Student: The target is bacterial ribosome hibernation promoting factor: MQIKISTRHGHLNEEHQEHIREKAGKLLHFFQRIMMIEVLVDLQNDEKLVEFLVSAEHKHDFVASDRNKDLHAAIDLVLAKLEMQIRKYKEKVQDHRRTPTRGDGDSAPSVDETGGS

The starting nanobody is: QGQLVESGGGLVQPGGSLRLSCADAGSTFTFFLAGWYRQAPGKERELVARILGTSRTNYADFVKGRFTISRDNAKSTLYLQMNSLKPEDTAMYYCAKLQGGAGGIEIDYWGQGTRVTVSA

Predicted complex (target, then binder):
Amino acid sequence: MQIKISTRHGHLNEEHQEHIREKAGKLLHFFQRIMMIEVLVDLQNDEKLVEFLVSAEHKHDFVASDRNKDLHAAIDLVLAKLEMQIRKYKEKVQDHRRTPTRGDGDSAPSVDETGGS
Amino acid sequence: QGQLVESGGGLVQPGGSLRLSCADAGSTFTFFLAGWYRQAPGKERELVARILGTSRTNYADFVKGRFTISRDNAKSTLYLQMNSLKPEDTAMYYCAKLQGGAGGIEIDYWGQGTRVTVSA
């Protein structure tokens, strides 16, 4: 598994980068099919923006973002959102495997779009 | 909070091409989660294309290989290359910064839009 961290409008010290890698790495314990995690941290404002793109096997992606004045809290909020999305996906995949299907059932994760304005 | 500014719209004949650009004014943001949407008169905005992270792209079915989303991180600019334009592509086109909620991708904020008209 590869973890890529990008920072905008500031820099993360080694302790923060290692913390992000440790926290992101824990997602593997929850879902072993993760291939890559891309992390963006934007430090421009008082509230830090943290965004994760989790790429899994079979082109399944999970995406979560959150803001907090405390960087560690923002990361934990993002991880909580990702865990919920992954849990729902795992339940769907397990249900799919119990029910006969017309193939390997490969479907890219559908991300919700709230189109409109 | 950023401000998205689109450009590159205009009047073009069927079969023509346009390249739309979107910049995040006052920011060096790399468009980690971003997309293009469009709204034809009397219709709701709909996804055209989006880019997630460094290389993930998704396209609406009606694109059928005619449009390509890309970005240039050095210029902090998001692009939509539109080829083989048809009259039904006539719409206001919007750039959007996206974010990830508990239920998946949401809109964070919109640009002002750029008009594309495809007419003989």

How does it sit?

Tutor: Every structure and outcome here is a computed prediction, with no assay behind it. Numbering each chain sequentially, the binder lies mainly across the target's strands. In CDR1, F32 covers target E38, L40, E51 and L53, and L33 meets target E51 and V63. Binder R56, K97 and D108 form salt bridges with target D61, E51 and R67, respectively.

Student: What do F32→K, R50→N and L98→K do together?

Tutor: They are predicted to destabilize the complex greatly, leaving no reliable pose. Binder R50 and L98 had little or no contact, so replacing the F32 ring with a charge beside target leucines is the likeliest cause, though it isn't isolated.

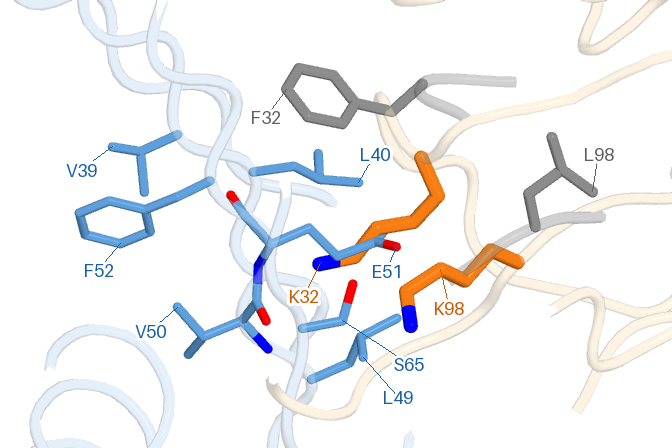
F32→K and L98→K overlaid on the earlier pose near target L40 and E51, with old side chains gray, new ones orange and target residues blue. In every panel, a dashed line is a polar contact in that particular model; a bond that most other predictions lack is treated as absent in the text.

Student: And T30→N with T54→S?

Tutor: This variant is predicted to stabilize the complex and becomes the parent sequence. In CDR1, T30 rested against target R8, whereas N30 brushes R8, L40, D42 and E51. In CDR2, S54 keeps both hydrogen bonds to target E38. Either edit could be responsible.

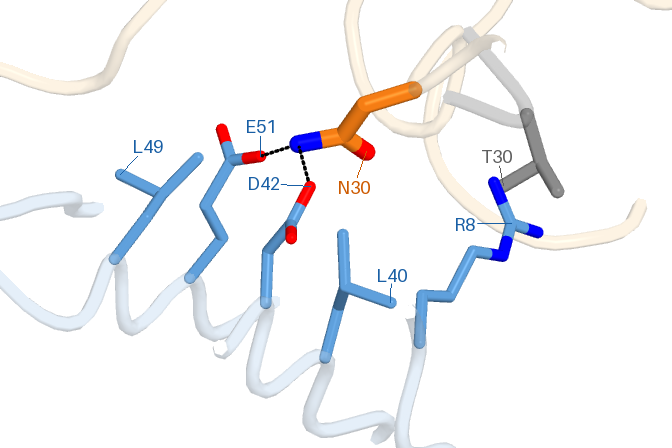
T30→N in the new pose, near target R8, L40, D42 and E51.

Student: What about E106→L and D108→F in CDR3?

Tutor: Strong destabilization is predicted. Binder L106 gains packing against target V111, but F108 cannot keep the salt bridge to target R67, and the pose shifts. Losing that charge pair may outweigh the hydrophobic gain.

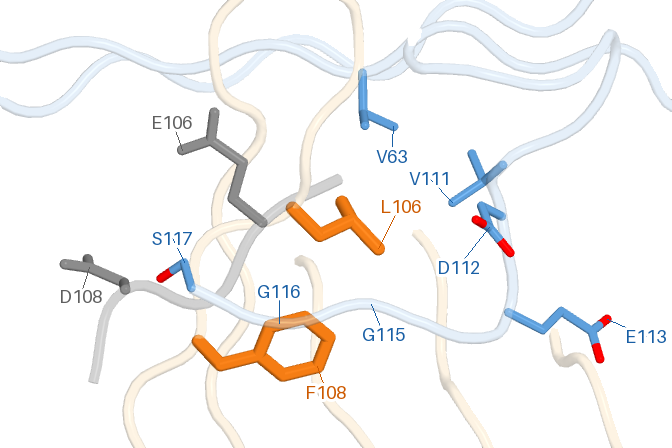
E106→L and D108→F, with target V63 and V111.

Student: How does I105→T fare?

Tutor: It is predicted to destabilize the complex. Both versions of this CDR3 residue only graze target V63, so the contacts don't explain why.

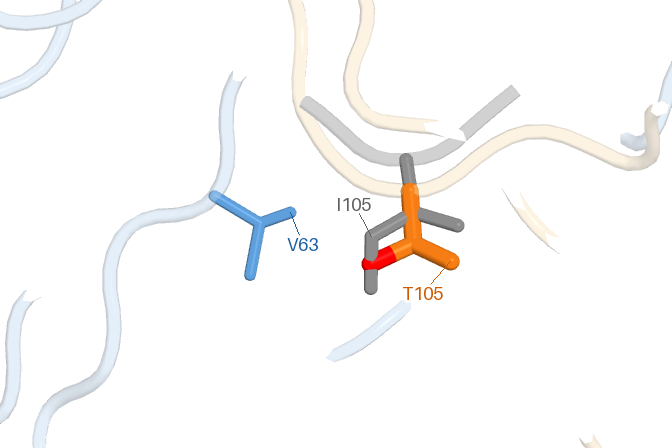
I105→T beside target V63.

Student: And A102→I, in the same loop?

Tutor: That edit is predicted to stabilize the complex and joins the parent sequence. Alanine only skimmed K81, M84 and Q85 on a target helix. Isoleucine settles against K81 and M84, probably because its larger hydrocarbon reaches the methionine and the nonpolar stem of the lysine.

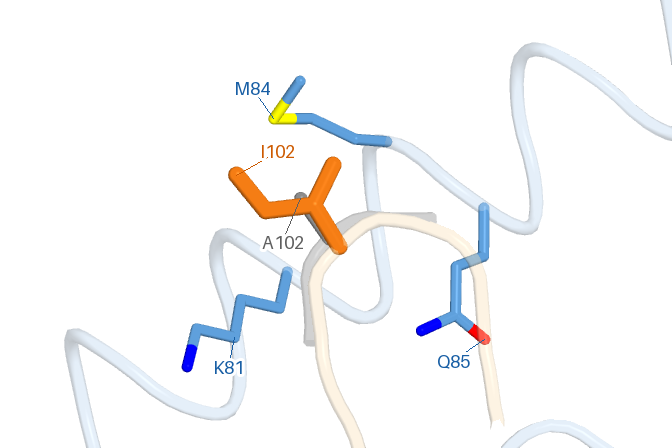
A102→I with target K81, M84 and Q85.

Student: What happens with S27→H, L33→F and T57→I?

Tutor: Together they are predicted to stabilize the complex, and all enter the parent sequence. Binder F33 keeps target E51 and V63 and adds L53, while binder H27 just grazes target H9 and I57 has no lasting contact. Elsewhere, binder T28 now meets target Q44, and the I102 backbone hydrogen-bonds to target Q85. Fuller hydrophobic coverage by the ring is plausible, but the credit cannot be divided.

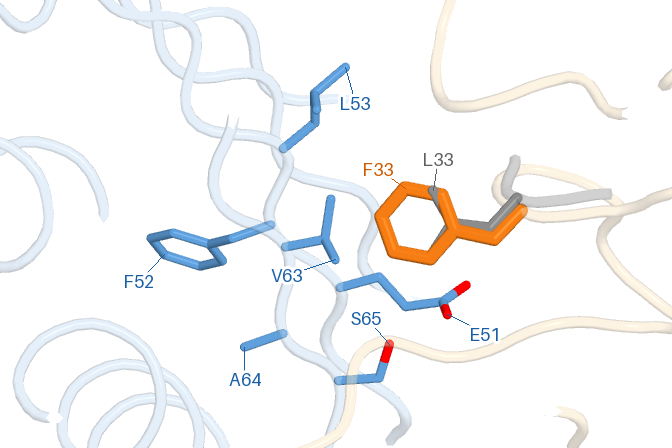
L33→F with target E51, L53 and V63.

Student: What about the binder's S55→G?

Tutor: It is predicted to destabilize the complex severely, and the pose changes. Neither residue holds a target contact, so contacts offer no explanation. Glycine's flexibility might loosen CDR2.

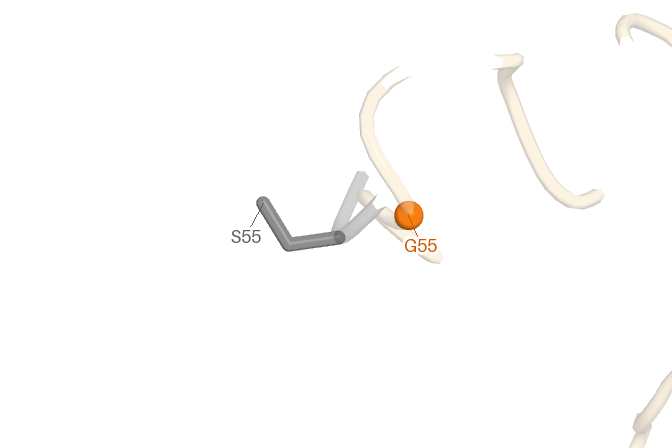
S55→G in the new pose, with no target residue near enough to draw.

Student: And F32→H, R56→N and N58→T?

Tutor: The prediction is a destabilized complex, with a shifted pose. Binder H32 gains a hydrogen bond to target E51 but stops packing against E38. Binder R56 had a salt bridge to target D61 and a hydrogen bond to target S55; N56 has only a hydrogen bond to D61. Binder position 58 has no steady contact either way. The smaller ring or lost charge could be costly.

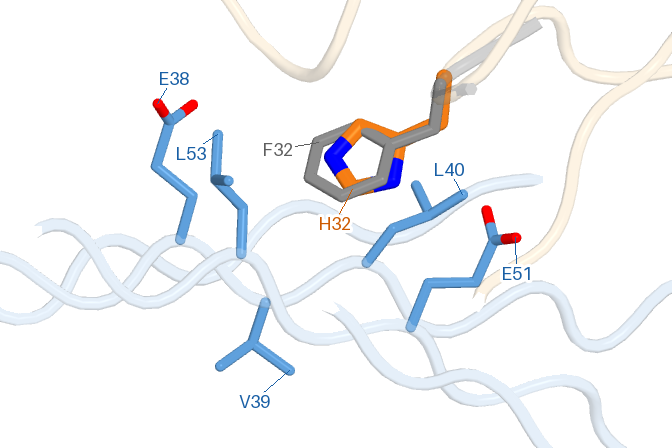
F32→H with target E38, L40 and E51.

Student: Suppose T28→S accompanies S55→G?

Tutor: That pair is predicted to destabilize the complex greatly. Binder position 28 leaves target Q44, and as the pose moves, binder N30, F32 and F33 lose target D42, E38 and L53, respectively. S55→G alone was very damaging, so T28→S need not be to blame.

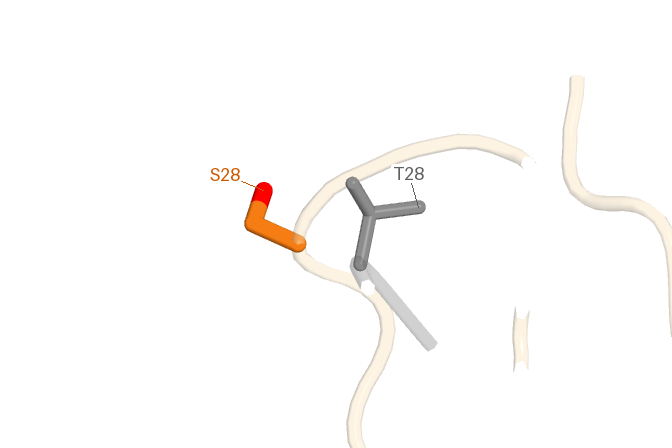
T28→S in the new pose, with no target residue within drawing range.

Student: What of F33→I, R56→S and D108→R?

Tutor: A large destabilization is predicted, and the pose shifts. Binder I33 retains only target V63, and S56 hydrogen-bonds to target D61 in place of the salt bridge. Binder R108 puts a positive charge near target R67, where aspartate was attracted. Each may contribute.

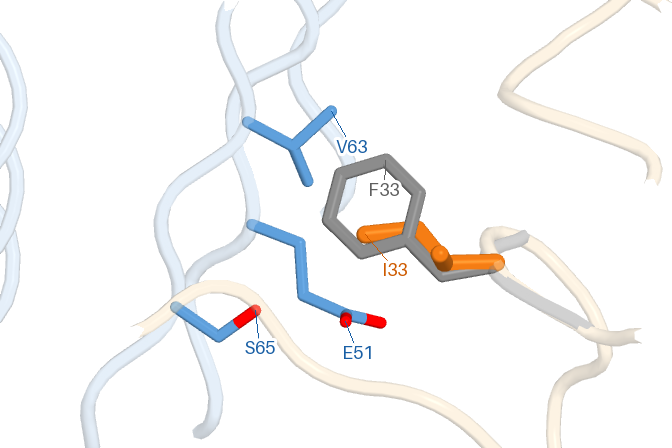
F33→I in the new pose, with target E51, V63 and S65.

Student: And G101→K?

Tutor: It is predicted to destabilize the complex. This CDR3 glycine's backbone hydrogen-bonded to target Q85, which lysine hardly reaches in the shifted pose. A side chain may disturb the backbone shape that bond needs.

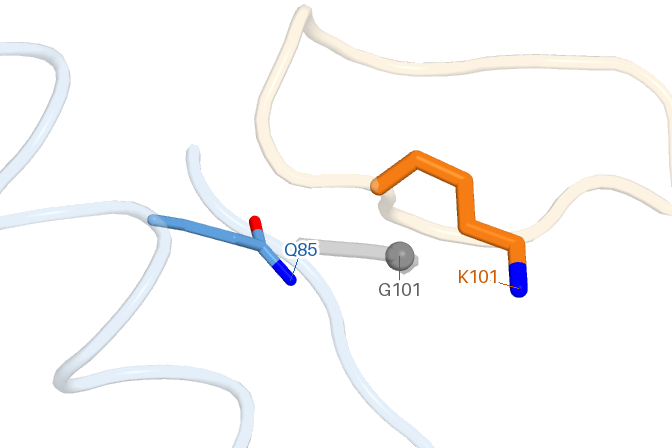
G101→K in the new pose, beside target Q85.

Student: How about T28→Q, N30→Q and G100→R?

Tutor: They are predicted to destabilize the complex heavily, and no dependable pose emerges. In the parent sequence, binder T28 meets target Q44, N30 hydrogen-bonds to target D42, and G100 pairs its backbone with target S65. Arginine may not fit so close to the strand, though the longer glutamines could also interfere.

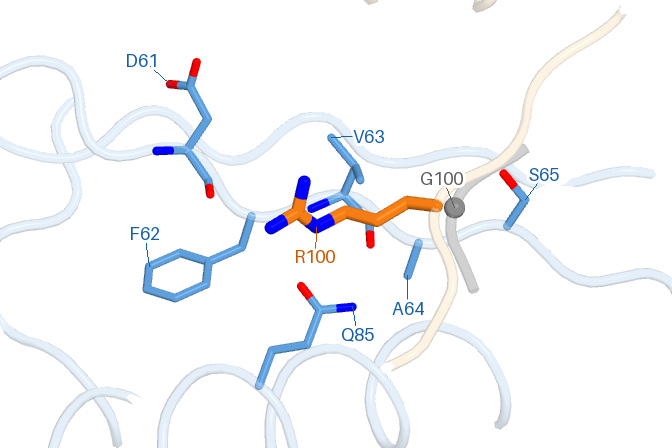
G100→R overlaid on the earlier pose, near target V63, A64 and S65.

Student: What do F33→Y, S55→D and D108→F give?

Tutor: Severe predicted destabilization, with no trustworthy pose to read. The variant adds a hydroxyl to the ring that lay against target L53 and V63, puts a charge in CDR2, and removes the acidic partner of target R67. Any of these might matter.

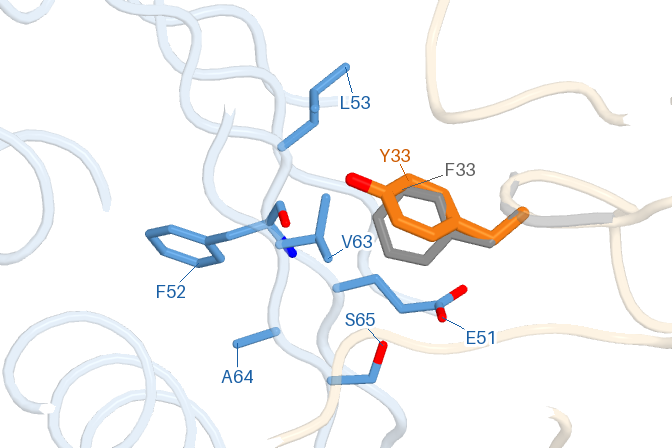
F33→Y overlaid on the earlier pose, near target E51, L53 and V63.

Student: And Q99→E in CDR3?

Tutor: This edit is predicted to destabilize the complex. A hydrogen bond to target R67 becomes a salt bridge, yet the pose shifts. Perhaps another acid is unwelcome with target E51 nearby and binder D108 already paired with R67.

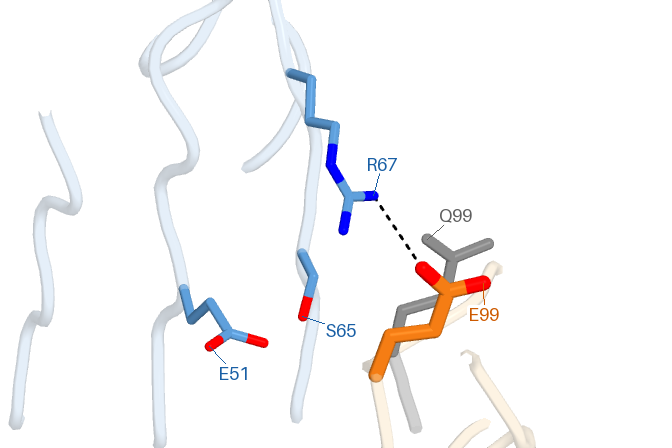
Q99→E with target E51, S65 and R67.

Student: What does F33→N do?

Tutor: It is predicted to destabilize the complex greatly. Asparagine keeps target V63 and hydrogen-bonds to the backbone of target F52, but gives up packing against E51 and L53. The pose moves, and binder G100 loses its bonds to target S65. A small polar group seems a poor substitute for the ring.

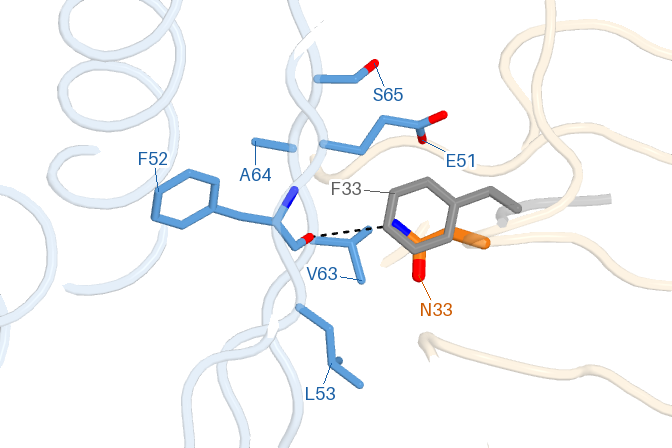
F33→N with target E51, F52, L53 and V63.

Student: And N58→R with I102→Y?

Tutor: Predicted stability is about unchanged, so the parent sequence stays. Binder position 58 still has no steady contact. Binder Y102 lies against target K81 and M84 but lacks the backbone bond to Q85, suggesting this site accepts more than one bulky side chain.

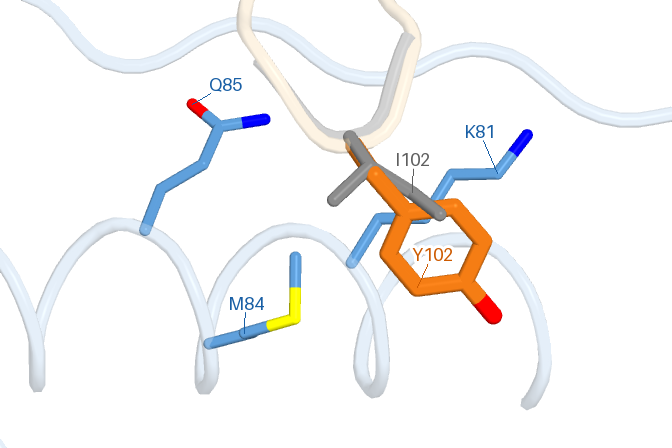
I102→Y with target K81, M84 and Q85.

Student: Which design is best overall?

Tutor: The one carrying T30→N, T54→S, A102→I, S27→H, L33→F and T57→I. Its modelled interface is confident, and its complex is predicted to be far more stable than the starting one: QGQLVESGGGLVQPGGSLRLSCADAGHTFNFFFAGWYRQAPGKERELVARILGSSRINYADFVKGRFTISRDNAKSTLYLQMNSLKPEDTAMYYCAKLQGGIGGIEIDYWGQGTRVTVSA

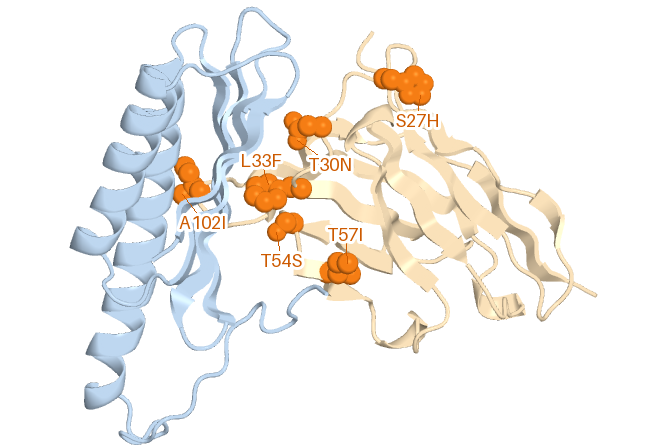
The whole final complex, with the target pale blue, the binder pale orange and side chains that differ from the start as orange spheres.

Student: So what does this target want from a binder?

Tutor: The predictions favor phenylalanines at binder positions 32 and 33, covering the strand surface around target L40, L53 and V63, and a bulky hydrophobic residue at 102 against the helix. Around these, they favor binder R56, K97 and D108 opposite target D61, E51 and R67, with N30 and S54 hydrogen-bonding to target D42 and E38. Several of those preferences rest on combined edits, and K97 on its contact alone.

They also favor keeping binder I105, a neutral Q99, and the glycines at 100 and 101, whose backbones bond to target S65 and Q85. They argue against glycine at binder position 55, a small polar residue at 33, and variants that put a charge at 32 or give up the salt bridges.